# Side-chain preferences of a nanobody against Acid_4414

The target is the bacterial UPF0235 protein Acid_4414, or a domain of it: MARLTVRVHPRARRSEITGRLGDAWKLALAAPPVDGKANDECVRFLAGWAGVPRSRVRIVTGLTSRIKVVEIEGVPQEDLERRLKASP

The starting nanobody is: QVQLQESGGGVVGPGGSLRLACAFSGRTSSVIAVAWFRQTPGEERDFVAAIRRDIGLKSYGDFVEGRFTITRDNAKNTVNLQMNFLKPEDTADYYCAARLDYYGNSDFDYWGQGTQVTVSS

Predicted starting complex, target first:
């Protein structure tokens, strides 16, 4: 079970991890900030990034906030952090 | 188009080991992740394991409990699942699946036809 903190930026041209911000990762989302669409895109993008089904990814805090904590099931925390730091 | 073919299934006693292989062909450069699923008759498919090809990030279903290891060989366009300490509950059809990109609406775009694993006393 791994958790990461993201700061989301909706209305982007494409979804991507754009960098680090303190203990959080900046996440651009190609979705409007309404009706849970940004949350759906956050889950979809991070599941795709991790290579897992969407059911393995959920937002555990921050459903109405730009700062979200996301959980990815079945991934060790240390491995997730190592791979994030190695990603361009 | 990506085509996937599983191999390595068979019959083994409890506590035994099997190694499954998933070979993919076609637009292989577009495959960003490969996963294994399993299914018993009358049930939905269960997630077994996944690996992202470029960074090697691995994920496992809860029931794996450290018994299975997913690995990749990108030069050969294969992904393997080493299964150790097999239990009768692991009896199922095992499928591999490919995700081509993470911007689409689908979790996994292409599926193999499956390989049967049977664990019996």
């Amino acid at each position: 079970m791994a958790r990461l903190t993201v700061r989301v930026h909706p209305r982007a041209r494409r979804s991507e991890i754009t960098g680090r911000l303190g203990d959080a990762w900046k996440l651009a989302l190609a979705a409007p900030p309404v009706d849970g669409k940004a949350n759906d895109e956050c889950v979809r993008f991070l599941a795709g990034w991790a290579g897992v089904p969407r059911s393995r990814v959920r937002i555990v805090t921050g459903l109405t906030s730009r700062i979200k904590v996301v959980e990815i099931e079945g991934v060790p925390q240390e491995d997730l952090e190592r791979r994030l730091k190695a990603s361009p | 188009q990506v085509q996937l073919q599983e191999s390595g299934g068979g019959v083994v006693g409890p506590g035994g080991s099997l190694r499954l292989a998933c070979a993919f062909s076609g637009r292989t450069s577009s495959v960003i992740a490969v996963a294994w699923f399993r299914q018993t008759p009358g049930e939905e498919r269960d997630f077994v394991a996944a690996i992202r090809r470029d960074i090697g990030l691995k994920s496992y279903g809860d029931f794996v409990e450290g018994r299975f290891t997913i690995t990749r060989d990108n030069a050969k366009n294969t992904v393997n699942l080493q299964m150790n300490f097999l239990k009768p509950e692991d009896t199922a059809d095992y499928y591999c699946a490919a995700r081509l990109d993470y911007y689409g609406n689908s979790d996994f775009d292409y599926w193999g036809q499956g390989t049967q694993v049977t664990v019996s006393s």

The site centres on the target's R44–R56 stretch, a helix and turn containing G48, G51, V52 and P53. It is flanked by the R13–S15 loop and by E73–R83, which runs from a loop into a helix. The nanobody meets it with all three CDR loops and part of its framework. Numbering is sequential along each chain, without an antibody scheme, and all changes are to the binder.

Every structure and outcome here is computed, reflecting a model's judgement of the interface rather than a measurement.

## CDR2, CDR3 and the central turn

Round 1 introduces S59A + R99M, and the model rates the result much more likely to bind than the start. In CDR2, S59 hydrogen-bonds to the backbone of target E73, whereas alanine only grazes that area. In CDR3, arginine lies against target G48 and bonds to the V52 backbone, while methionine covers both G48 and G51. Glycines leave the backbone exposed, which may suit a flexible, nonpolar chain, though neither change is tested alone. Both are carried forward.

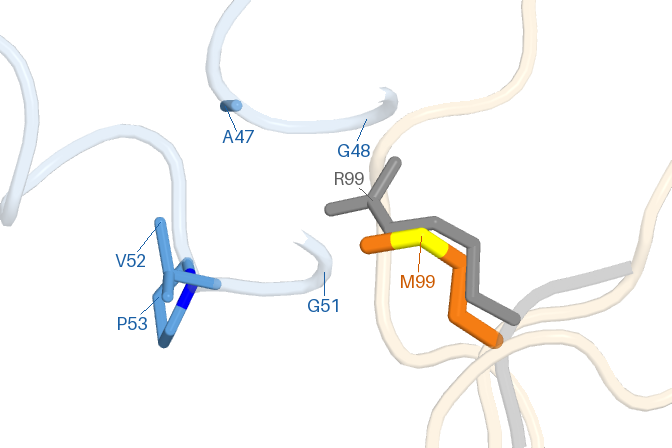
R99M beside target G48, G51 and V52, with the old side chain gray, the new one orange and target residues blue. Here and below, any dashes link polar atoms that lie close in one sampled model; a bond that most other predictions lack is treated as absent in the text.

With L57V in round 2, the design is much less likely to bind, by the model. The CDR2 leucine rests among target A50, V75, D79 and R83, and the valine variant cannot be placed reliably. The shorter, branched side chain probably fails to fill this partly hydrophobic patch, so leucine stays.

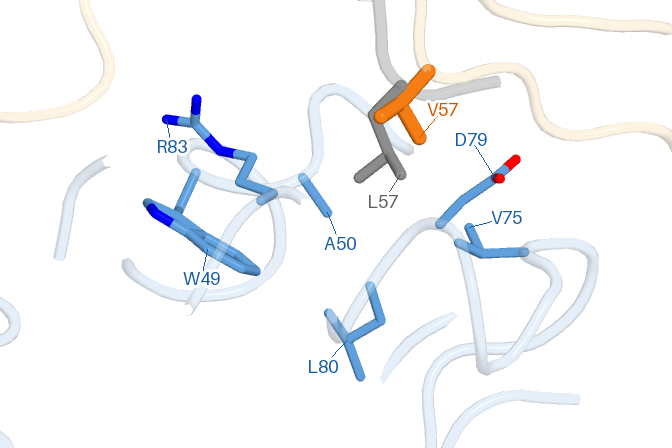
L57V among target A50, V75, D79 and R83.

Round 3 tries A50Y + R52Y + K58V in CDR2, which makes predicted binding far less likely. No dependable complex emerges. Binder R52 had hydrogen-bonded to the target's W49 backbone, while binder A50 and K58 only skimmed target G51 and G74–P76, respectively. The tyrosines may crowd the turn, but the effects cannot be separated.

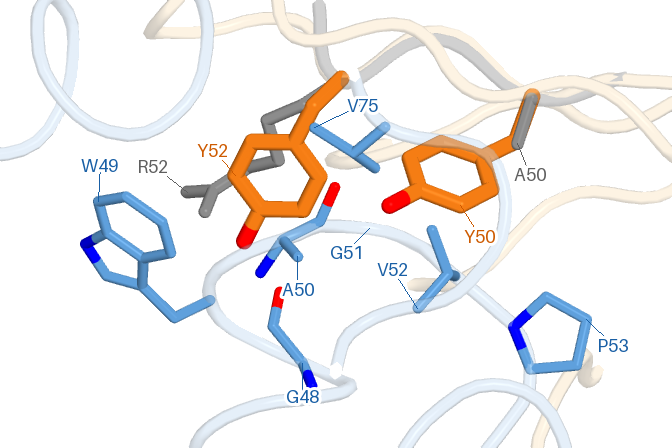
R52Y and A50Y, laid onto the earlier pose, near target W49–V52.

A50P + F108S, in round 4, is also judged much less likely to bind. The model finds no convincing arrangement. Serine gives up the CDR3 ring that lies against target V52 and P53, and proline may distort the binder's backbone at the base of CDR2. Either could be responsible.

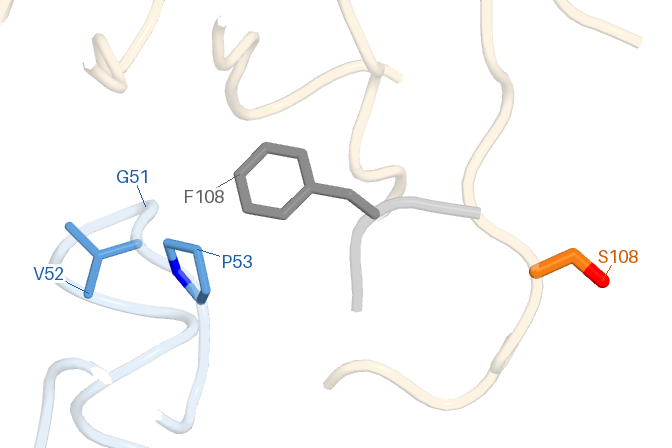
F108S, laid onto the earlier pose, beside target G51, V52 and P53.

## CDR1 and the R83 side of the site

In round 5, I32K yields a design that the model considers more likely to bind. The CDR1 isoleucine hardly reaches target G48, but lysine hydrogen-bonds to its backbone. A long donor plausibly suits the exposed carbonyls near a helix end. Binder Y103 also gains contact with target R14 and S15, and K32 is kept.

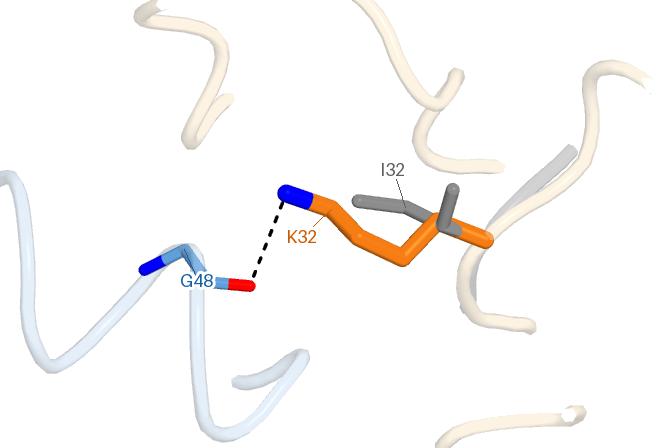
I32K next to target G48.

Round 6 adds A33S + D54K + I55E, and the modelled likelihood of binding rises again. In CDR1, serine keeps alanine's contact with target G51 and adds a hydrogen bond to its backbone. In CDR2, glutamate trades isoleucine's contact with target W49 and backbone bond to R83 for a salt bridge with R83. Binder position 54 has no steady partner before or after. The new polar pairings may explain the gain, and all three changes join the best design so far.

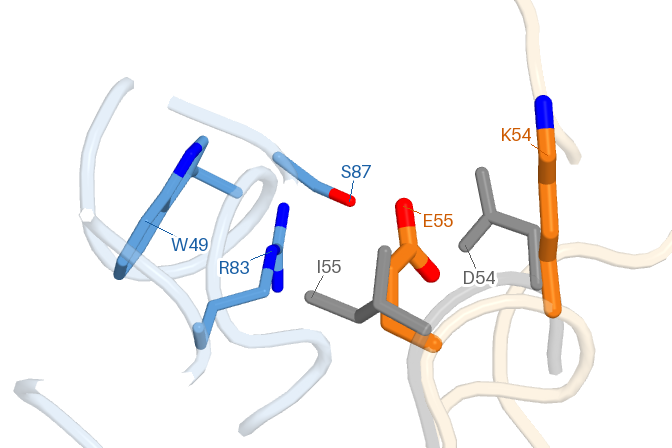
I55E and D54K near target W49, R83 and S87.

Making E55N in round 7 leaves the design much less likely to bind in the model. Asparagine still touches target R83 and bonds to it through the backbone, but the salt bridge is gone, as is the one between binder D107 and target R54. Charge pairing therefore seems valuable, although the uncharged isoleucine served earlier designs, so charge may not be the whole explanation.

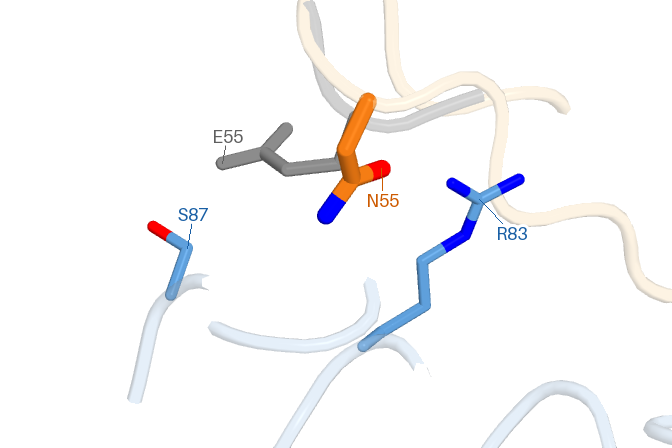
E55N beside target R83 and S87.

## CDR3 and its partners across the site

Round 8 combines K58I + Y103E + S106Q, with a large fall in the predicted chance of binding. Binder position 58 stays peripheral. Glutamate loses the tyrosine's contacts with target R14 and S15, despite the positive charge nearby. Glutamine still meets target R44 but lacks serine's hydrogen bond to R54. These CDR3 losses are the likelier cause.

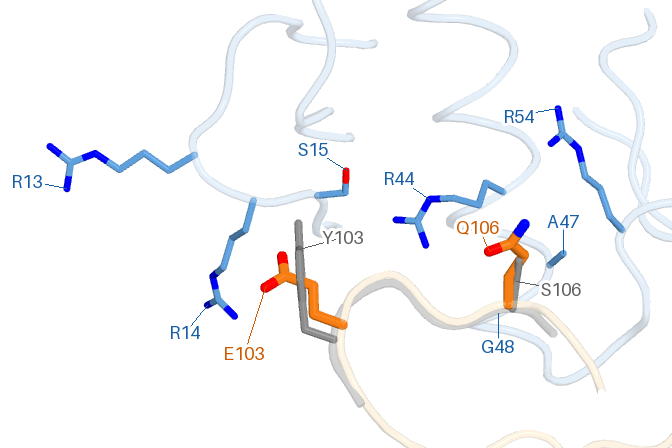
S106Q and Y103E near target R14, S15, R44 and R54.

The model finds M99F + N105I + F108H, in round 9, far less likely to bind. It cannot settle on a position for the variant. Binder N105 had only brushed the target, so suspicion falls on the rigid ring replacing methionine over target G48 and G51, and the more polar ring facing V52 and P53.

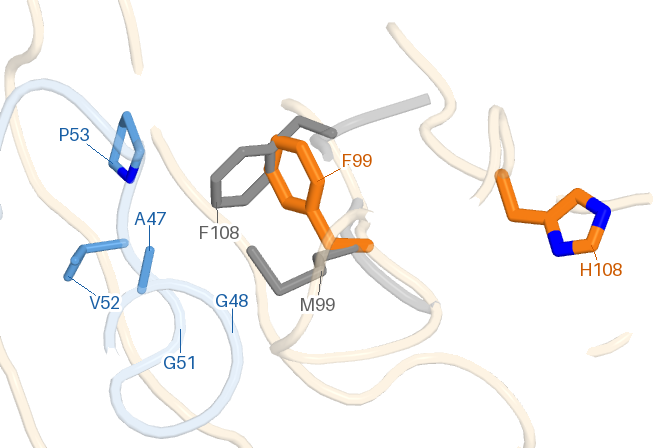
M99F and F108H, laid onto the earlier pose, against target G48 and G51–P53.

In round 10, S33T + F108L makes binding much less likely, by the model. Again the placement is uncertain. Threonine keeps the hydroxyl but adds a methyl close to target G51, and leucine remains hydrophobic but lacks the flat face offered to V52 and P53. Shape may matter even when chemistry is conserved.

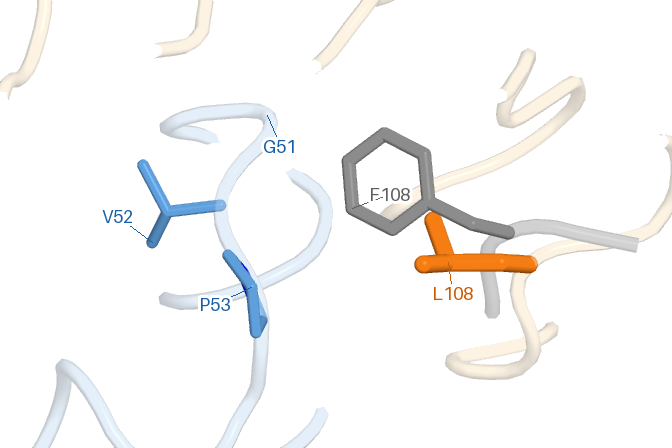
F108L, laid onto the earlier pose, near target G51, V52 and P53.

Round 11 pairs E55L + M99V, and predicted binding becomes far less likely. No reliable complex is available to inspect. Leucine cannot form the salt bridge with target R83, and valine is probably too short to span G48 and G51 as methionine does.

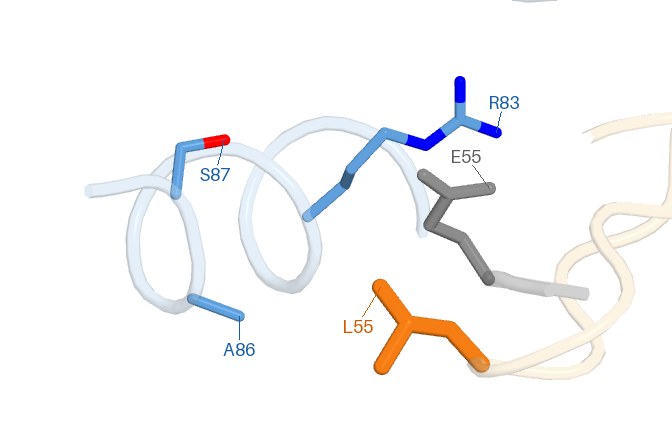
E55L near target R83, A86 and S87.

For S33H + S106H + D107T in round 12, the model gives a much lower chance of binding. The variant has no well-defined position. Bulky histidines replace serines that bond to target G51 and R54, and threonine removes the charge paired with R54. Crowding and lost pairing are both plausible.

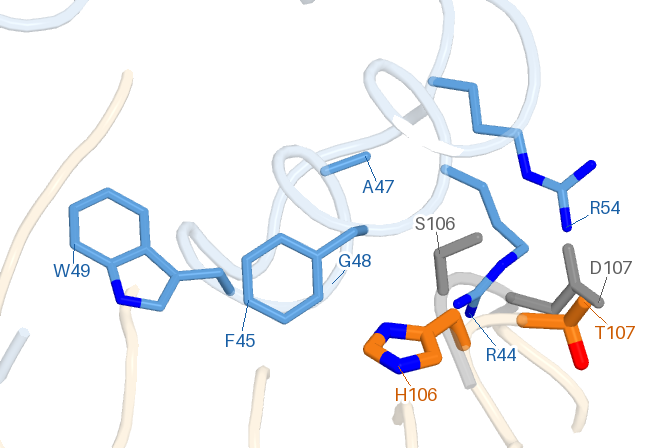
S106H and D107T, laid onto the earlier pose, near target R44, A47 and R54.

Round 13 tests F108I alone, and the design is much less likely to bind according to the model. With only the ring against target V52 and P53 replaced, the complex is no longer convincingly predicted. Hydrophobicity seems insufficient here. Aromatic faces pack well against proline, and a need for phenylalanine would also fit the serine, histidine and leucine variants.

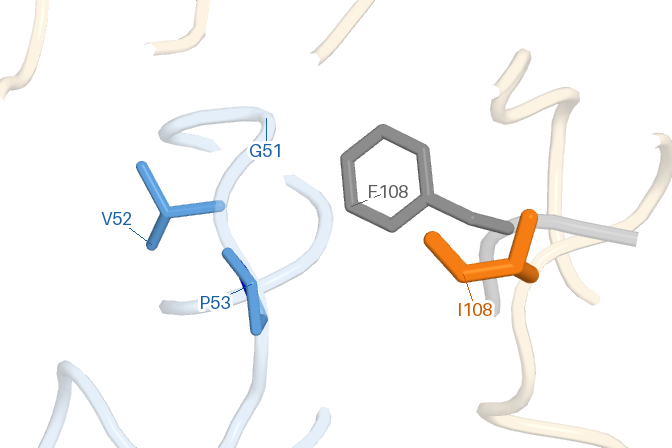
F108I, laid onto the earlier pose, facing target V52 and P53.

M99R + N105D, in round 14, is modelled as less likely to bind. Arginine regains its bond to the target's V52 backbone, and D105 bonds to target R54 through its own backbone. However, neither position 99 nor binder S33 now touches target G51. Together with round 1, this suggests that covering G51 is worth more than the added hydrogen bonds.

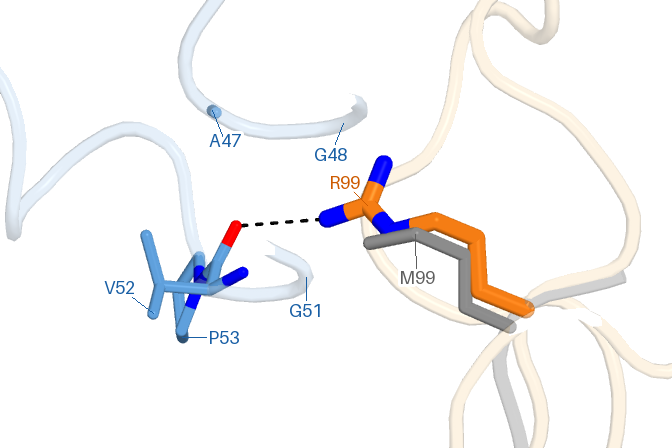
M99R over target G48, G51 and V52.

Round 15 brings S33A + S106G + D107E, which lowers the predicted likelihood of binding. Glutamate preserves the salt bridge with target R54, but alanine loses the hydrogen bond to G51, and glycine loses the one to R54 along with close contact at R44 and A47. The pattern points to the serine hydroxyls, without isolating either.

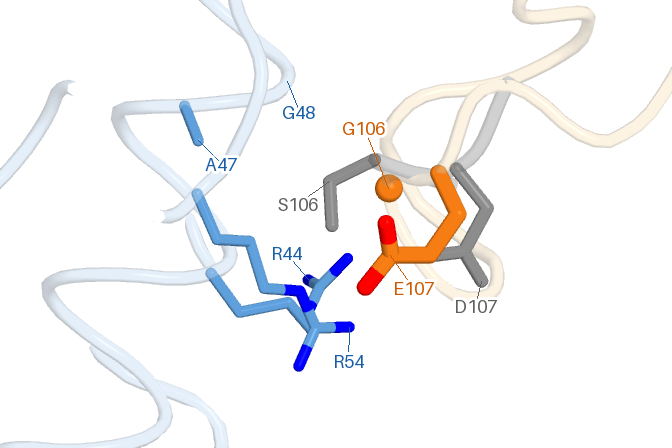
S106G and D107E near target R44, A47 and R54.

With Y103S + S106D + D107R in round 16, the model again sees binding as less likely. D106 forms a new salt bridge with target R44, but S103 loses hold of R14 and S15, and R107 places a positive charge where aspartate paired with target R54. The new bridge apparently does not repay these losses.

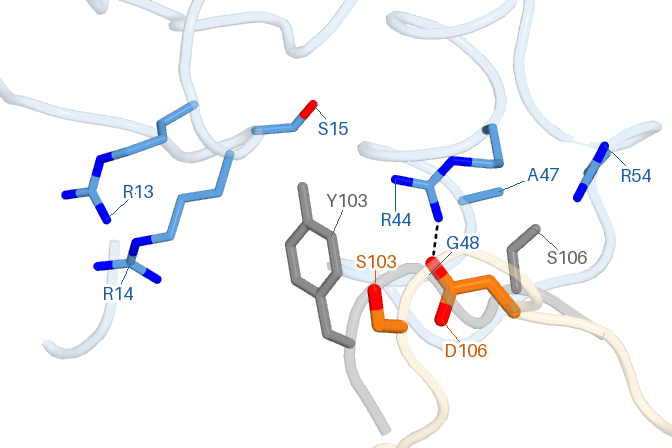
S106D and Y103S near target R14, S15, R44 and R54.

## The contacts around G51 and R54

In round 17, A50T is much less likely to bind, by the model. Where alanine only grazes the turn, threonine hydrogen-bonds to the target's G51 backbone and presses on V52. Meanwhile, binder F108 loses contact with V52, and K32 sits less closely against target G48. The extra bulk seems to displace more useful contacts, which would also fit the tyrosine variant.

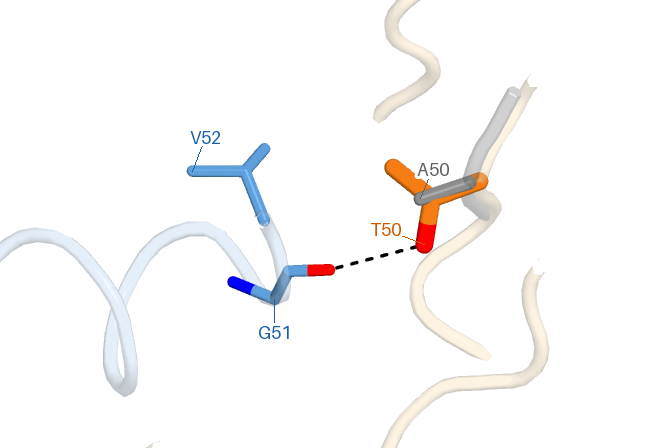
A50T beside target G51 and V52.

Round 18 isolates D107A, and the predicted chance of binding drops. Alanine cannot keep the salt bridge with target R54. Binder S106 also loses its bond to R54, and Y103 its contacts with target R14 and S15, so the aspartate may help position the whole CDR3 loop.

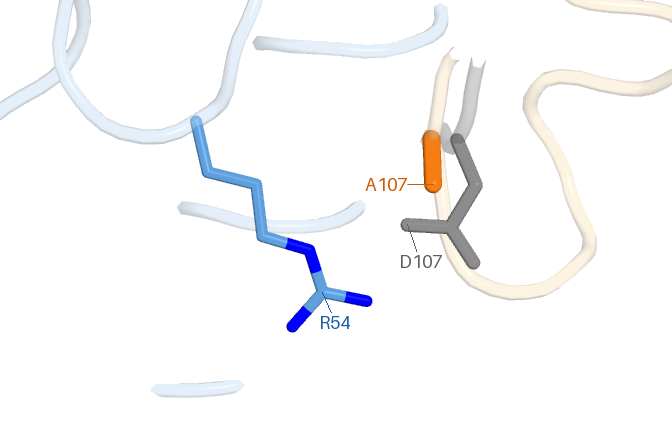
D107A next to target R54.

A50N + A59H, in round 19, comes out far less likely to bind in the model. The variant cannot be placed with confidence. Both CDR2 alanines sit just at the target's surface, by G51–V52 and E73–V75, and there may be no room for larger side chains.

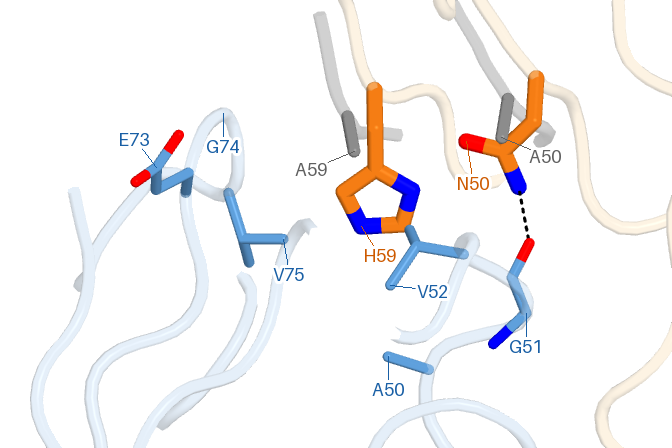
A59H and A50N, laid onto the earlier pose, near target G51, V52 and E73–V75.

## The resulting design

The best design overall comes from round 6 and carries I32K + A33S + D54K + I55E + S59A + R99M. The model places it confidently and rates it much more likely to bind than the start.

Its sequence is: QVQLQESGGGVVGPGGSLRLACAFSGRTSSVKSVAWFRQTPGEERDFVAAIRRKEGLKAYGDFVEGRFTITRDNAKNTVNLQMNFLKPEDTADYYCAAMLDYYGNSDFDYWGQGTQVTVSS

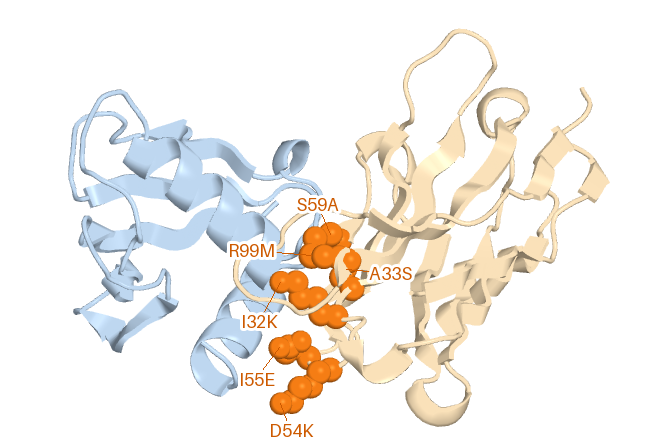
The final complex, with the target pale blue, the binder pale orange and the side chains that differ from the start as orange spheres.

## What the target asks of a binder

At the centre, the predictions favor close coverage of the target's G48–P53 stretch. Binder K32 bonds to the G48 backbone and F108 presents a ring to V52 and P53, while L57 fills the neighbouring patch by V75. Single changes support each of these. Grouped changes suggest a flexible methionine at 99 and a small hydroxyl at 33, both over target G51.

Around this centre, the predictions favor acidic binder residues at 55 and 107, facing target R83 and R54. With less certainty, they also favor S106 beside target R44 and R54, and Y103 against R14 and S15.

They disfavor enlarging binder A50, shortening L57, replacing F108 and removing either salt bridge. An added hydrogen bond is a poor trade when it appears to disturb the fit over the central turn.